Student: The site I'm looking at centres on an arginine in a loop between helices. It belongs to a bacterial DUF1931 family protein, and the binder is an antibody Fv, numbered sequentially along each chain.

Target: MLMKVAEFERLFRQAAGLDVDKNDLKRVSDFLRNKLYDLLAVAERNAKYNGRDLIFEPDLPIAKGLQETLQEFRRMDTALELKPVLDALAALPPLDLEVAEDVRNLLPELAGALVVAYARVLKELDPALKNPQTEHHERAERVFNLLL

Starting binder: VH: DVQLQESGPSLVKPSQTLSLTCSVTGDSTDDDKWSWIRKFPGNRLEYMGFVFKDGDTEYNPSLKSRISITRDTSKNQYYLDLNSVTTEDTATYYCANKNPKYWGQGTLVTVSA VL: DIVLTQSPATLSVTPGNSVSLSCRASQSIYSILHWYQQKSHESPRLLIKYASYLESGIPSRFSGSGSGTDFTLSINSVETEDFGMYFCQQKFNRIYTFGGGTKLEIK

Here is the predicted structure of the unmutated complex.
């Protein structure tokens, strides 16, 4: 998974006041890993367009909303590890290009920001929600697919 | 390894078209970009333009009205056409690929009446 | 267009001493800067990619540093084979540009 169970639980609680079911975490992690991979695939295309063989931070398509969520995650002071993120991404086809160190250092924070954004979408769709069920995750995923 | 070799005239008259050929030999399967670069008297380098593997091109804006870079993939050759040359186009012309990393030996083209 | 300004234009050094060459970009190019060496009657030789990545086969006495707008090529203990021209090049966007060059010569 992108992070430990306890880290998922903390981020859901801090971002949106949600108590996430452990049985749902693999689903959430795999979905958000796919979104992180999609960001990297676009970044690879941007690097190649500019004739580079290494992916740098300006290649990533981080729009204003995700940038603000990234800053919110940083304020939460939750240190995430790089290795779980890399292990999760390794389940997907490798990109042609490697990432530069600035992108490698950003990966844990992007993963954290995606979890925060996901939790906030769940709460926005149902403000009274405390414990997301399958149908809530399905709706959140459909919203994410429209935007990411 | 990839080897590049420029060929073409060493003397061109003003107002004519400078035409050069870059012949590529060796293993180029990793290459996705072929470039033309020139070095003026006084050691100034100018990136003239390039063509990608997919045929997409990019030209230096200072040359865009005069330059054409084309390819013949069956011959593994890349071409530079520079129209309406003046004495200020006198330079050593290089073809190159990758970063660039592999460069041809360069060919001096003099533009003179 | 991104302008690269190299300084000094000429640098005289006694073999065995160390030198630093400067390249300044007109806007941030992050770390997306390459360094080339060109000796008389030779084609340019790529030394360093992306500010600090030493190319295979380049002696370890060469190193690069910097990000944003200010970049440095360092040569520790200059050897006689190191004399020649040095150019920086940016690849931040497709309109690649070169610096004006620094000539490294024997003192």

How do they meet?

Tutor: The structures and binding effects here are all predictions, and they may be mistaken. That arginine is the target's R52, and the light chain does most of the gripping around it, from target Y49 to P58. We compare each mutant with the incumbent, the best design so far.

Student: Take light-chain I32V, Y53G, F92D and Y96E together. I32 packs against target R52 and F56, and Y53 against target L54. F92 rests on target P58 and makes a backbone hydrogen bond to R52, while Y96 bonds to target N50's backbone. Does this undermine what the incumbent does well?

Tutor: Yes, predicted binding falls sharply. V32 keeps R52 but loses F56, G53 and D92 hold nothing steadily, and E96 only grazes the loop. New heavy-chain contacts with target K48 and R45 apparently cannot compensate, though no single mutation can be blamed.

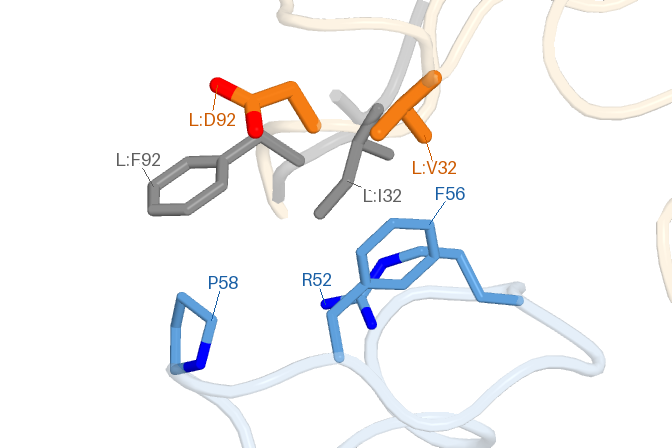
Light-chain I32V and F92D beside target R52, F56 and P58, with old side chains gray, new ones orange and target residues blue. Here and below, any dashes link polar atoms that lie close in one sampled model; only those that persist from model to model count as bonds in the text.

Student: Light-chain N93 just brushes target N50. Which direction does binding move with N93L?

Tutor: Downward, in the prediction. Leucine brushes N50 just as lightly, so the contacts don't explain the loss.

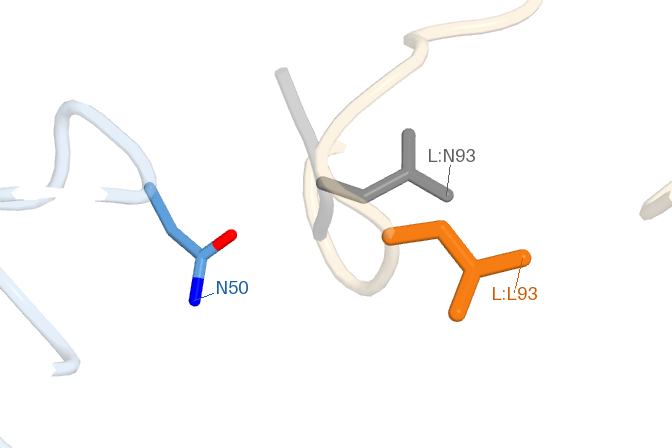
Light-chain N93L near target N50.

Student: What would you expect from light-chain I32P, replacing the isoleucine against target R52 and F56?

Tutor: Probably much weaker binding, and no reliable pose emerges. Proline lacks isoleucine's reach and constrains the backbone, so it may spoil both the packing and the loop's shape.

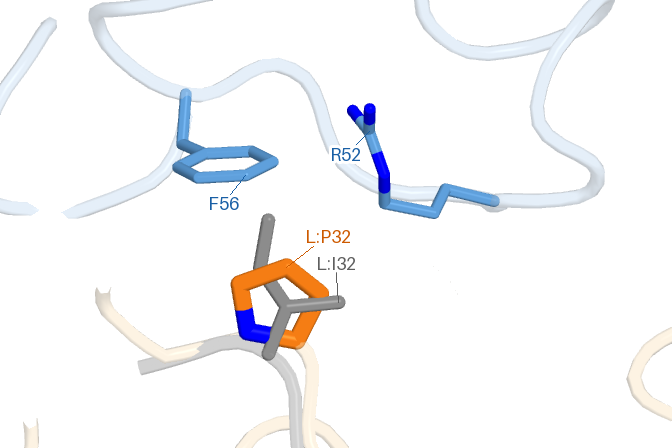
Light-chain I32P with target R52 and F56.

Student: Light-chain R94 lies against target Y49 and hydrogen-bonds to its backbone, while its own backbone bonds to target N50. How does R94I affect the favourability of binding?

Tutor: It is essentially unaffected in the model. Isoleucine loses the bond to Y49 but keeps the packing and the backbone bond. Heavy-chain E58 now bonds to Y49, and light-chain Y30 reaches target E57. The arginine's charge seems dispensable.

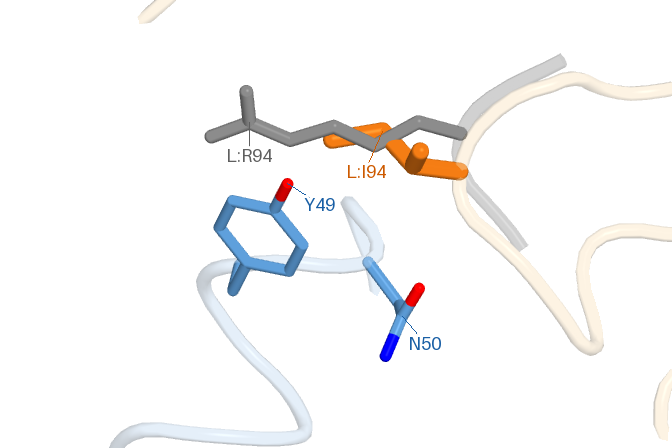
Light-chain R94I with target Y49 and N50.

Student: Consider heavy-chain F52H with light-chain Y30F, Y50N and R94N. F52 touches target G51, Y30 target P58, and R94 target Y49 and N50. Y50 packs against target R52, L54 and F56 and bonds to target D53's side chain and backbone. Is this a worse binder?

Tutor: Yes, it is predicted to be far worse, with no dependable placement. I suspect Y50N, since asparagine cannot cover the surface a tyrosine ring does, but the other mutations may contribute.

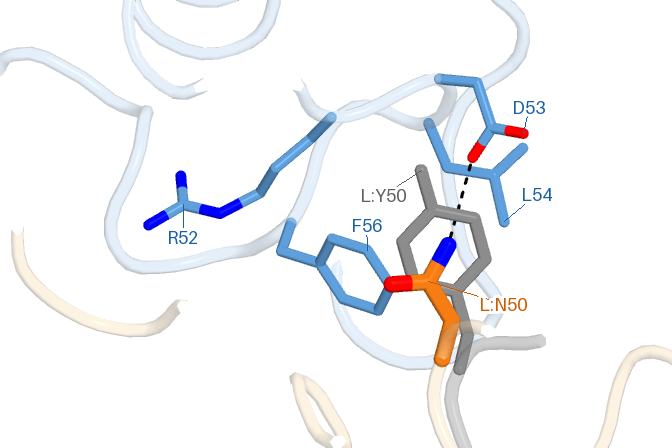
Light-chain Y50N with target R52, D53, L54 and F56.

Student: Light-chain K91 hydrogen-bonds to target G51's backbone, and its own backbone bonds to target R52. Does K91R undermine the incumbent?

Tutor: Yes, the prediction is weaker. The R52 bond survives, but the G51 bond goes, and light-chain R94 shifts, losing its backbone bond to target N50. The charge is unchanged, so the bulkier tip may be crowding this spot.

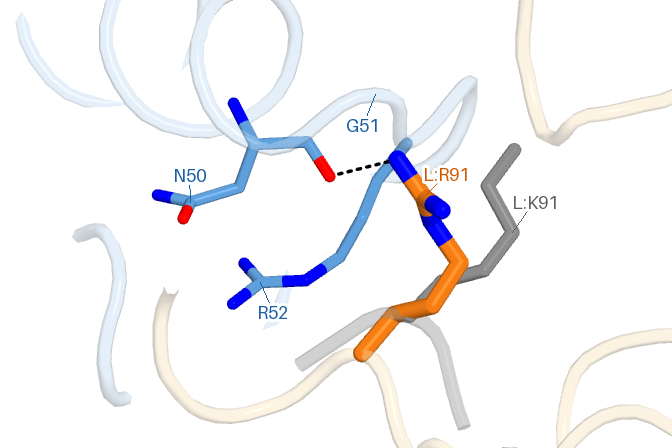
Light-chain K91R with target N50, G51 and R52.

Student: Now heavy-chain K33G with light-chain Y30Q, S31T and K91T. K33 grazes target G51, S31 grazes target F56, Y30 lies on target P58, and K91 bonds to target G51 and R52. Which way does binding move?

Tutor: Steeply downward, as modelled, and the pose is uncertain. Losing the ring over P58 could matter, but these mutations cannot be separated.

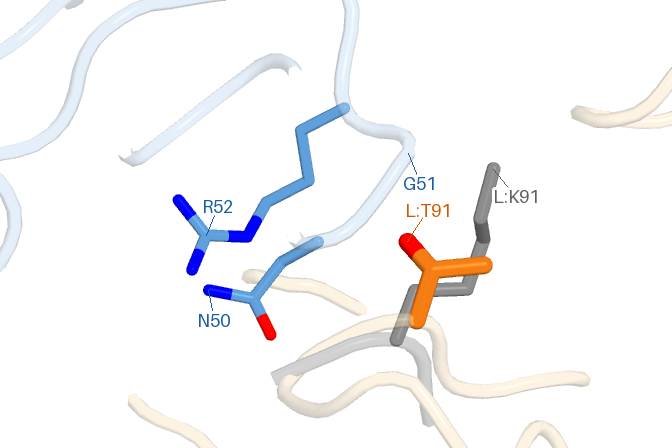
Light-chain K91T with target N50, G51 and R52.

Student: What would light-chain Y30P do alone, given that the tyrosine sits on target P58?

Tutor: Probably weaken binding greatly; there is no convincing pose. An aromatic face stacks well on a proline ring, and this mutation removes that face. It may also distort the binder's loop.

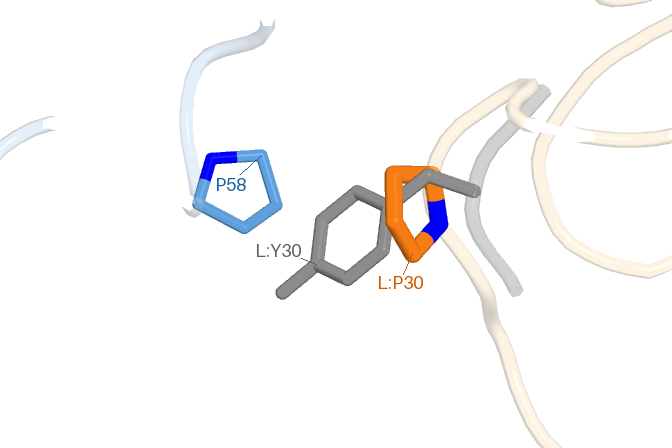
Light-chain Y30P with target P58.

Student: Take heavy-chain K98H with light-chain Y30W, R94T and Y96R. K98 has no lasting contact, Y30 covers target P58, R94 holds target Y49 and N50, and Y96 bonds to N50's backbone. How is the favourability of binding affected?

Tutor: It goes up in the prediction, making this the incumbent. W30 covers P58, T94 packs against Y49 and N50, R96 keeps the bond to N50's backbone, and H98 skims the loop. Heavy-chain E58 gains a bond to Y49, and light-chain K91 packs against target R52. The broader ring and closer fit may help, but the credit belongs to the set.

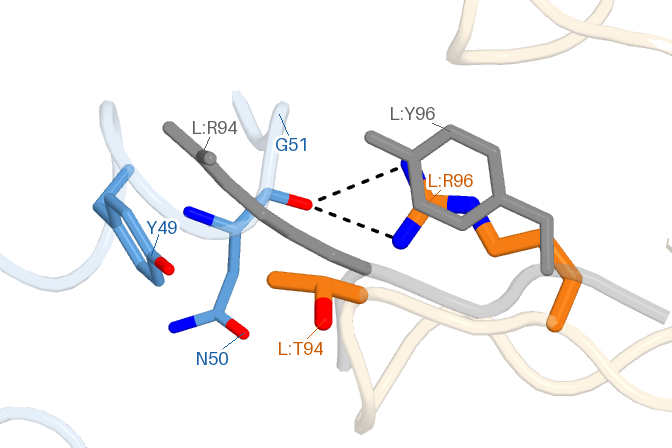
Light-chain R94T and Y96R with target Y49, N50 and G51.

Student: On that incumbent, consider heavy-chain H98V with light-chain W30D, Y50R and T94S. H98 skims target Y49 to G51, W30 covers target P58, Y50 grips target R52, D53, L54 and F56, and T94 touches target Y49 and N50. Does it bind worse?

Tutor: Yes, far worse by prediction, without a trustworthy pose. Aromatic packing gives way to charges that may be badly placed: aspartate near target E57 and arginine near target R52. That is plausible, though neither is isolated.

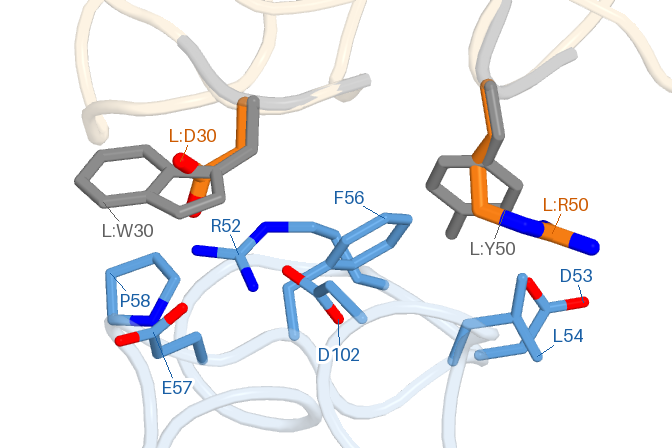
Light-chain Y50R and W30D laid onto the earlier design's pose, with target R52, D53, L54, F56, E57, P58 and D102.

Student: Light-chain F92 packs against target P58 and bonds through its backbone to target R52. Does F92L undermine that?

Tutor: No, it builds on it, and stronger predicted binding makes this the new incumbent. Leucine keeps both interactions, and light-chain W30 gains a hydrogen bond to target E57. Perhaps a smaller hydrophobic neighbour lets the tryptophan settle.

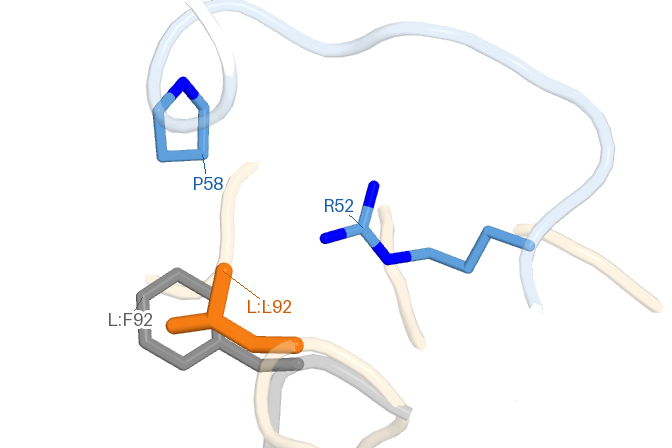
Light-chain F92L with target R52 and P58.

Student: Heavy-chain N99 has no stable contact with the target. Where does binding go with N99G?

Tutor: Nowhere; the prediction stays about flat. Glycine makes no stable contact either, so there is presumably little to gain or lose.

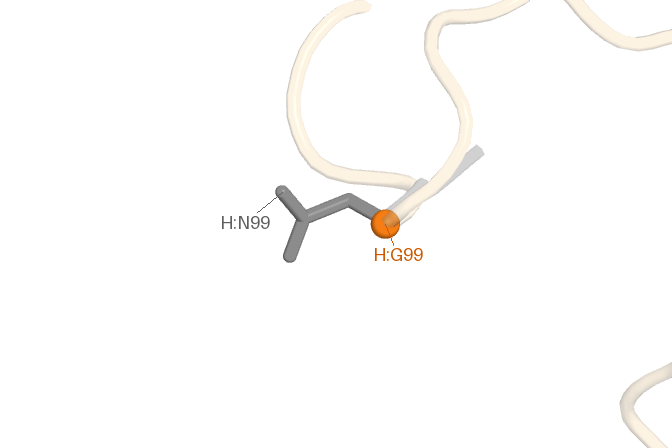
Heavy-chain N99G, with no target residue close enough to be drawn.

Student: What would you expect from heavy-chain D30T, K33S and N99G with light-chain R96M? D30 and N99 hold nothing steadily, K33 brushes target K48 and Y49, and R96 bonds to target N50's backbone.

Tutor: Probably weaker binding. None of the new residues keeps steady contact, and light-chain W30 loses its bond to target E57, although heavy-chain H98 now packs against target G51. R96M is my suspect, because methionine's side chain cannot donate a hydrogen bond, and N99G alone is neutral.

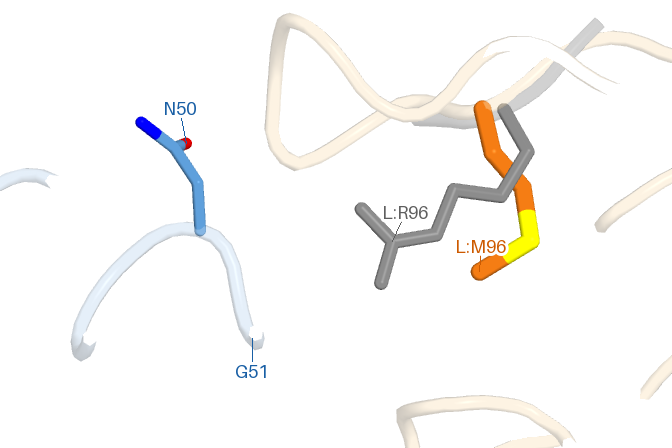
Light-chain R96M with target N50 and G51.

Student: Here are light-chain S31T, K49M, Y50W and R96Q. S31 grazes target F56, and K49 forms a salt bridge with target D53. Y50 bonds to D53 while packing against target R52, L54 and F56, and R96 bonds to target N50. What happens to the favourability of binding?

Tutor: It drops a long way in the model. T31 still grazes F56 and W50 keeps the packing, but the salt bridge and hydrogen bonds to D53 vanish, and Q96 scarcely reaches N50. Heavy-chain F52 picks up target K48. The combined result suggests that packing cannot replace those polar partners.

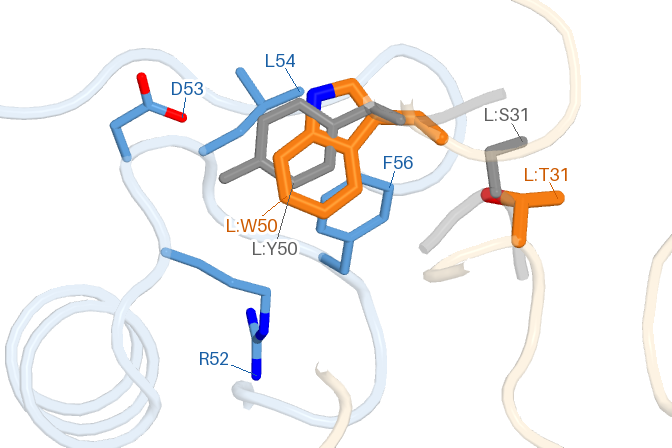
Light-chain Y50W and S31T with target R52, D53, L54 and F56.

Student: Light-chain T94 packs against target Y49 and N50, with a backbone bond to N50. Is the binder worse after T94S?

Tutor: No, it is predicted to bind about the same. Serine keeps the Y49 contact and the backbone bond, which seem to suffice. The N50 packing goes, as does light-chain W30's bond to target E57, so that bond alone may not explain the gain from F92L.

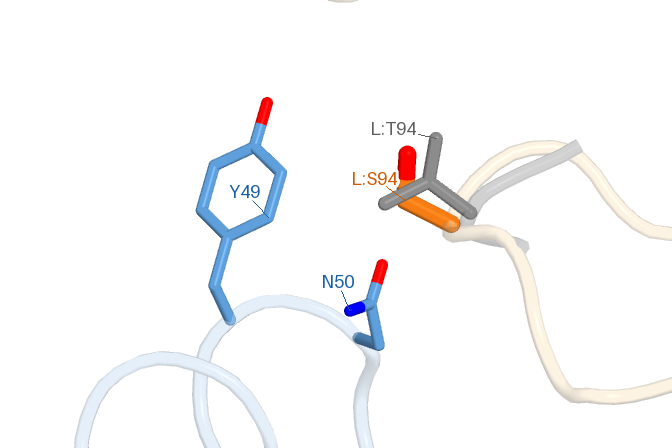
Light-chain T94S with target Y49 and N50.

Student: Take heavy-chain K33S, F52D and E58D with light-chain K91A. K33 brushes target K48 and Y49, F52 packs against Y49, and E58 bonds to it. K91 bonds to target G51 and R52 and packs against R52. Does this undermine the incumbent?

Tutor: No, it keeps pace in the prediction, and the incumbent stays. S33 and D52 lose contact, D58 only grazes Y49, and light-chain W30's bond to target E57 goes. But A91 keeps the backbone bond to R52, while light-chain R96 now bonds to G51's backbone and heavy-chain H98 packs against G51. Those neighbours may stand in for the lysine.

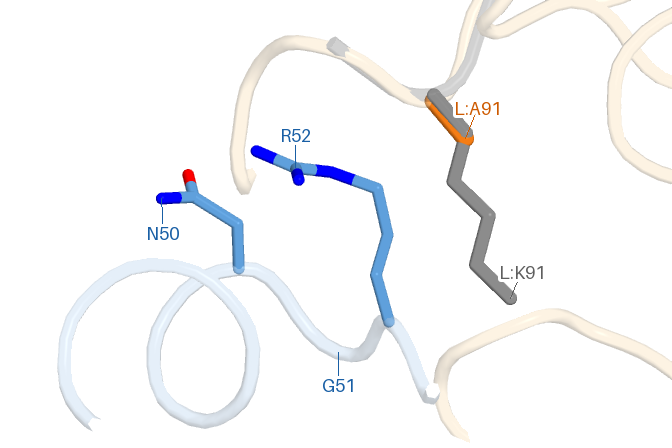
Light-chain K91A with target N50, G51 and R52.

Student: Which design is best overall?

Tutor: The one carrying heavy-chain K98H and light-chain Y30W, F92L, R94T and Y96R. Its modelled interface is confident, and it is predicted to bind far better than the start.

Its sequence: VH: DVQLQESGPSLVKPSQTLSLTCSVTGDSTDDDKWSWIRKFPGNRLEYMGFVFKDGDTEYNPSLKSRISITRDTSKNQYYLDLNSVTTEDTATYYCANHNPKYWGQGTLVTVSA VL: DIVLTQSPATLSVTPGNSVSLSCRASQSIWSILHWYQQKSHESPRLLIKYASYLESGIPSRFSGSGSGTDFTLSINSVETEDFGMYFCQQKLNTIRTFGGGTKLEIK

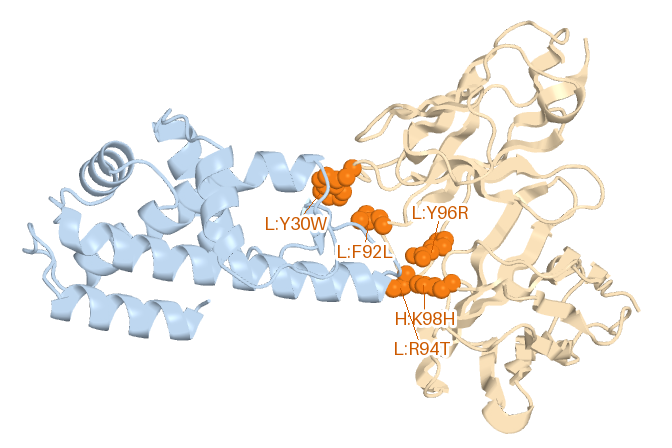
The whole final complex, with the target pale blue, the binder pale orange and side chains that differ from the start as orange spheres.

Student: So what does this target want from a binder?

Tutor: The predictions favor a light chain that combines packing with hydrogen bonds along the target's loop. Light-chain Y50 offers a ring to target R52, L54 and F56 and a hydroxyl to target D53, with light-chain K49 supplying the opposite charge. Light-chain I32 adds hydrophobic bulk against R52 and F56. Target P58 suits an aromatic at light-chain 30, tryptophan in the best design, beside leucine at light-chain 92.

They also favor backbone bonds from light-chain 91 and 92 to target R52, and a long donor such as arginine at light-chain 96 for target N50's backbone. Light-chain 94 and the heavy-chain contacts with target Y49 look more tolerant.

In the light chain, they argue against proline at 30 or 32, arginine at 91 and leucine at 93. On the weaker evidence of combined mutations, avoid replacing Y50, putting acids at 30, 92 or 96, or leaving target D53 without its partners.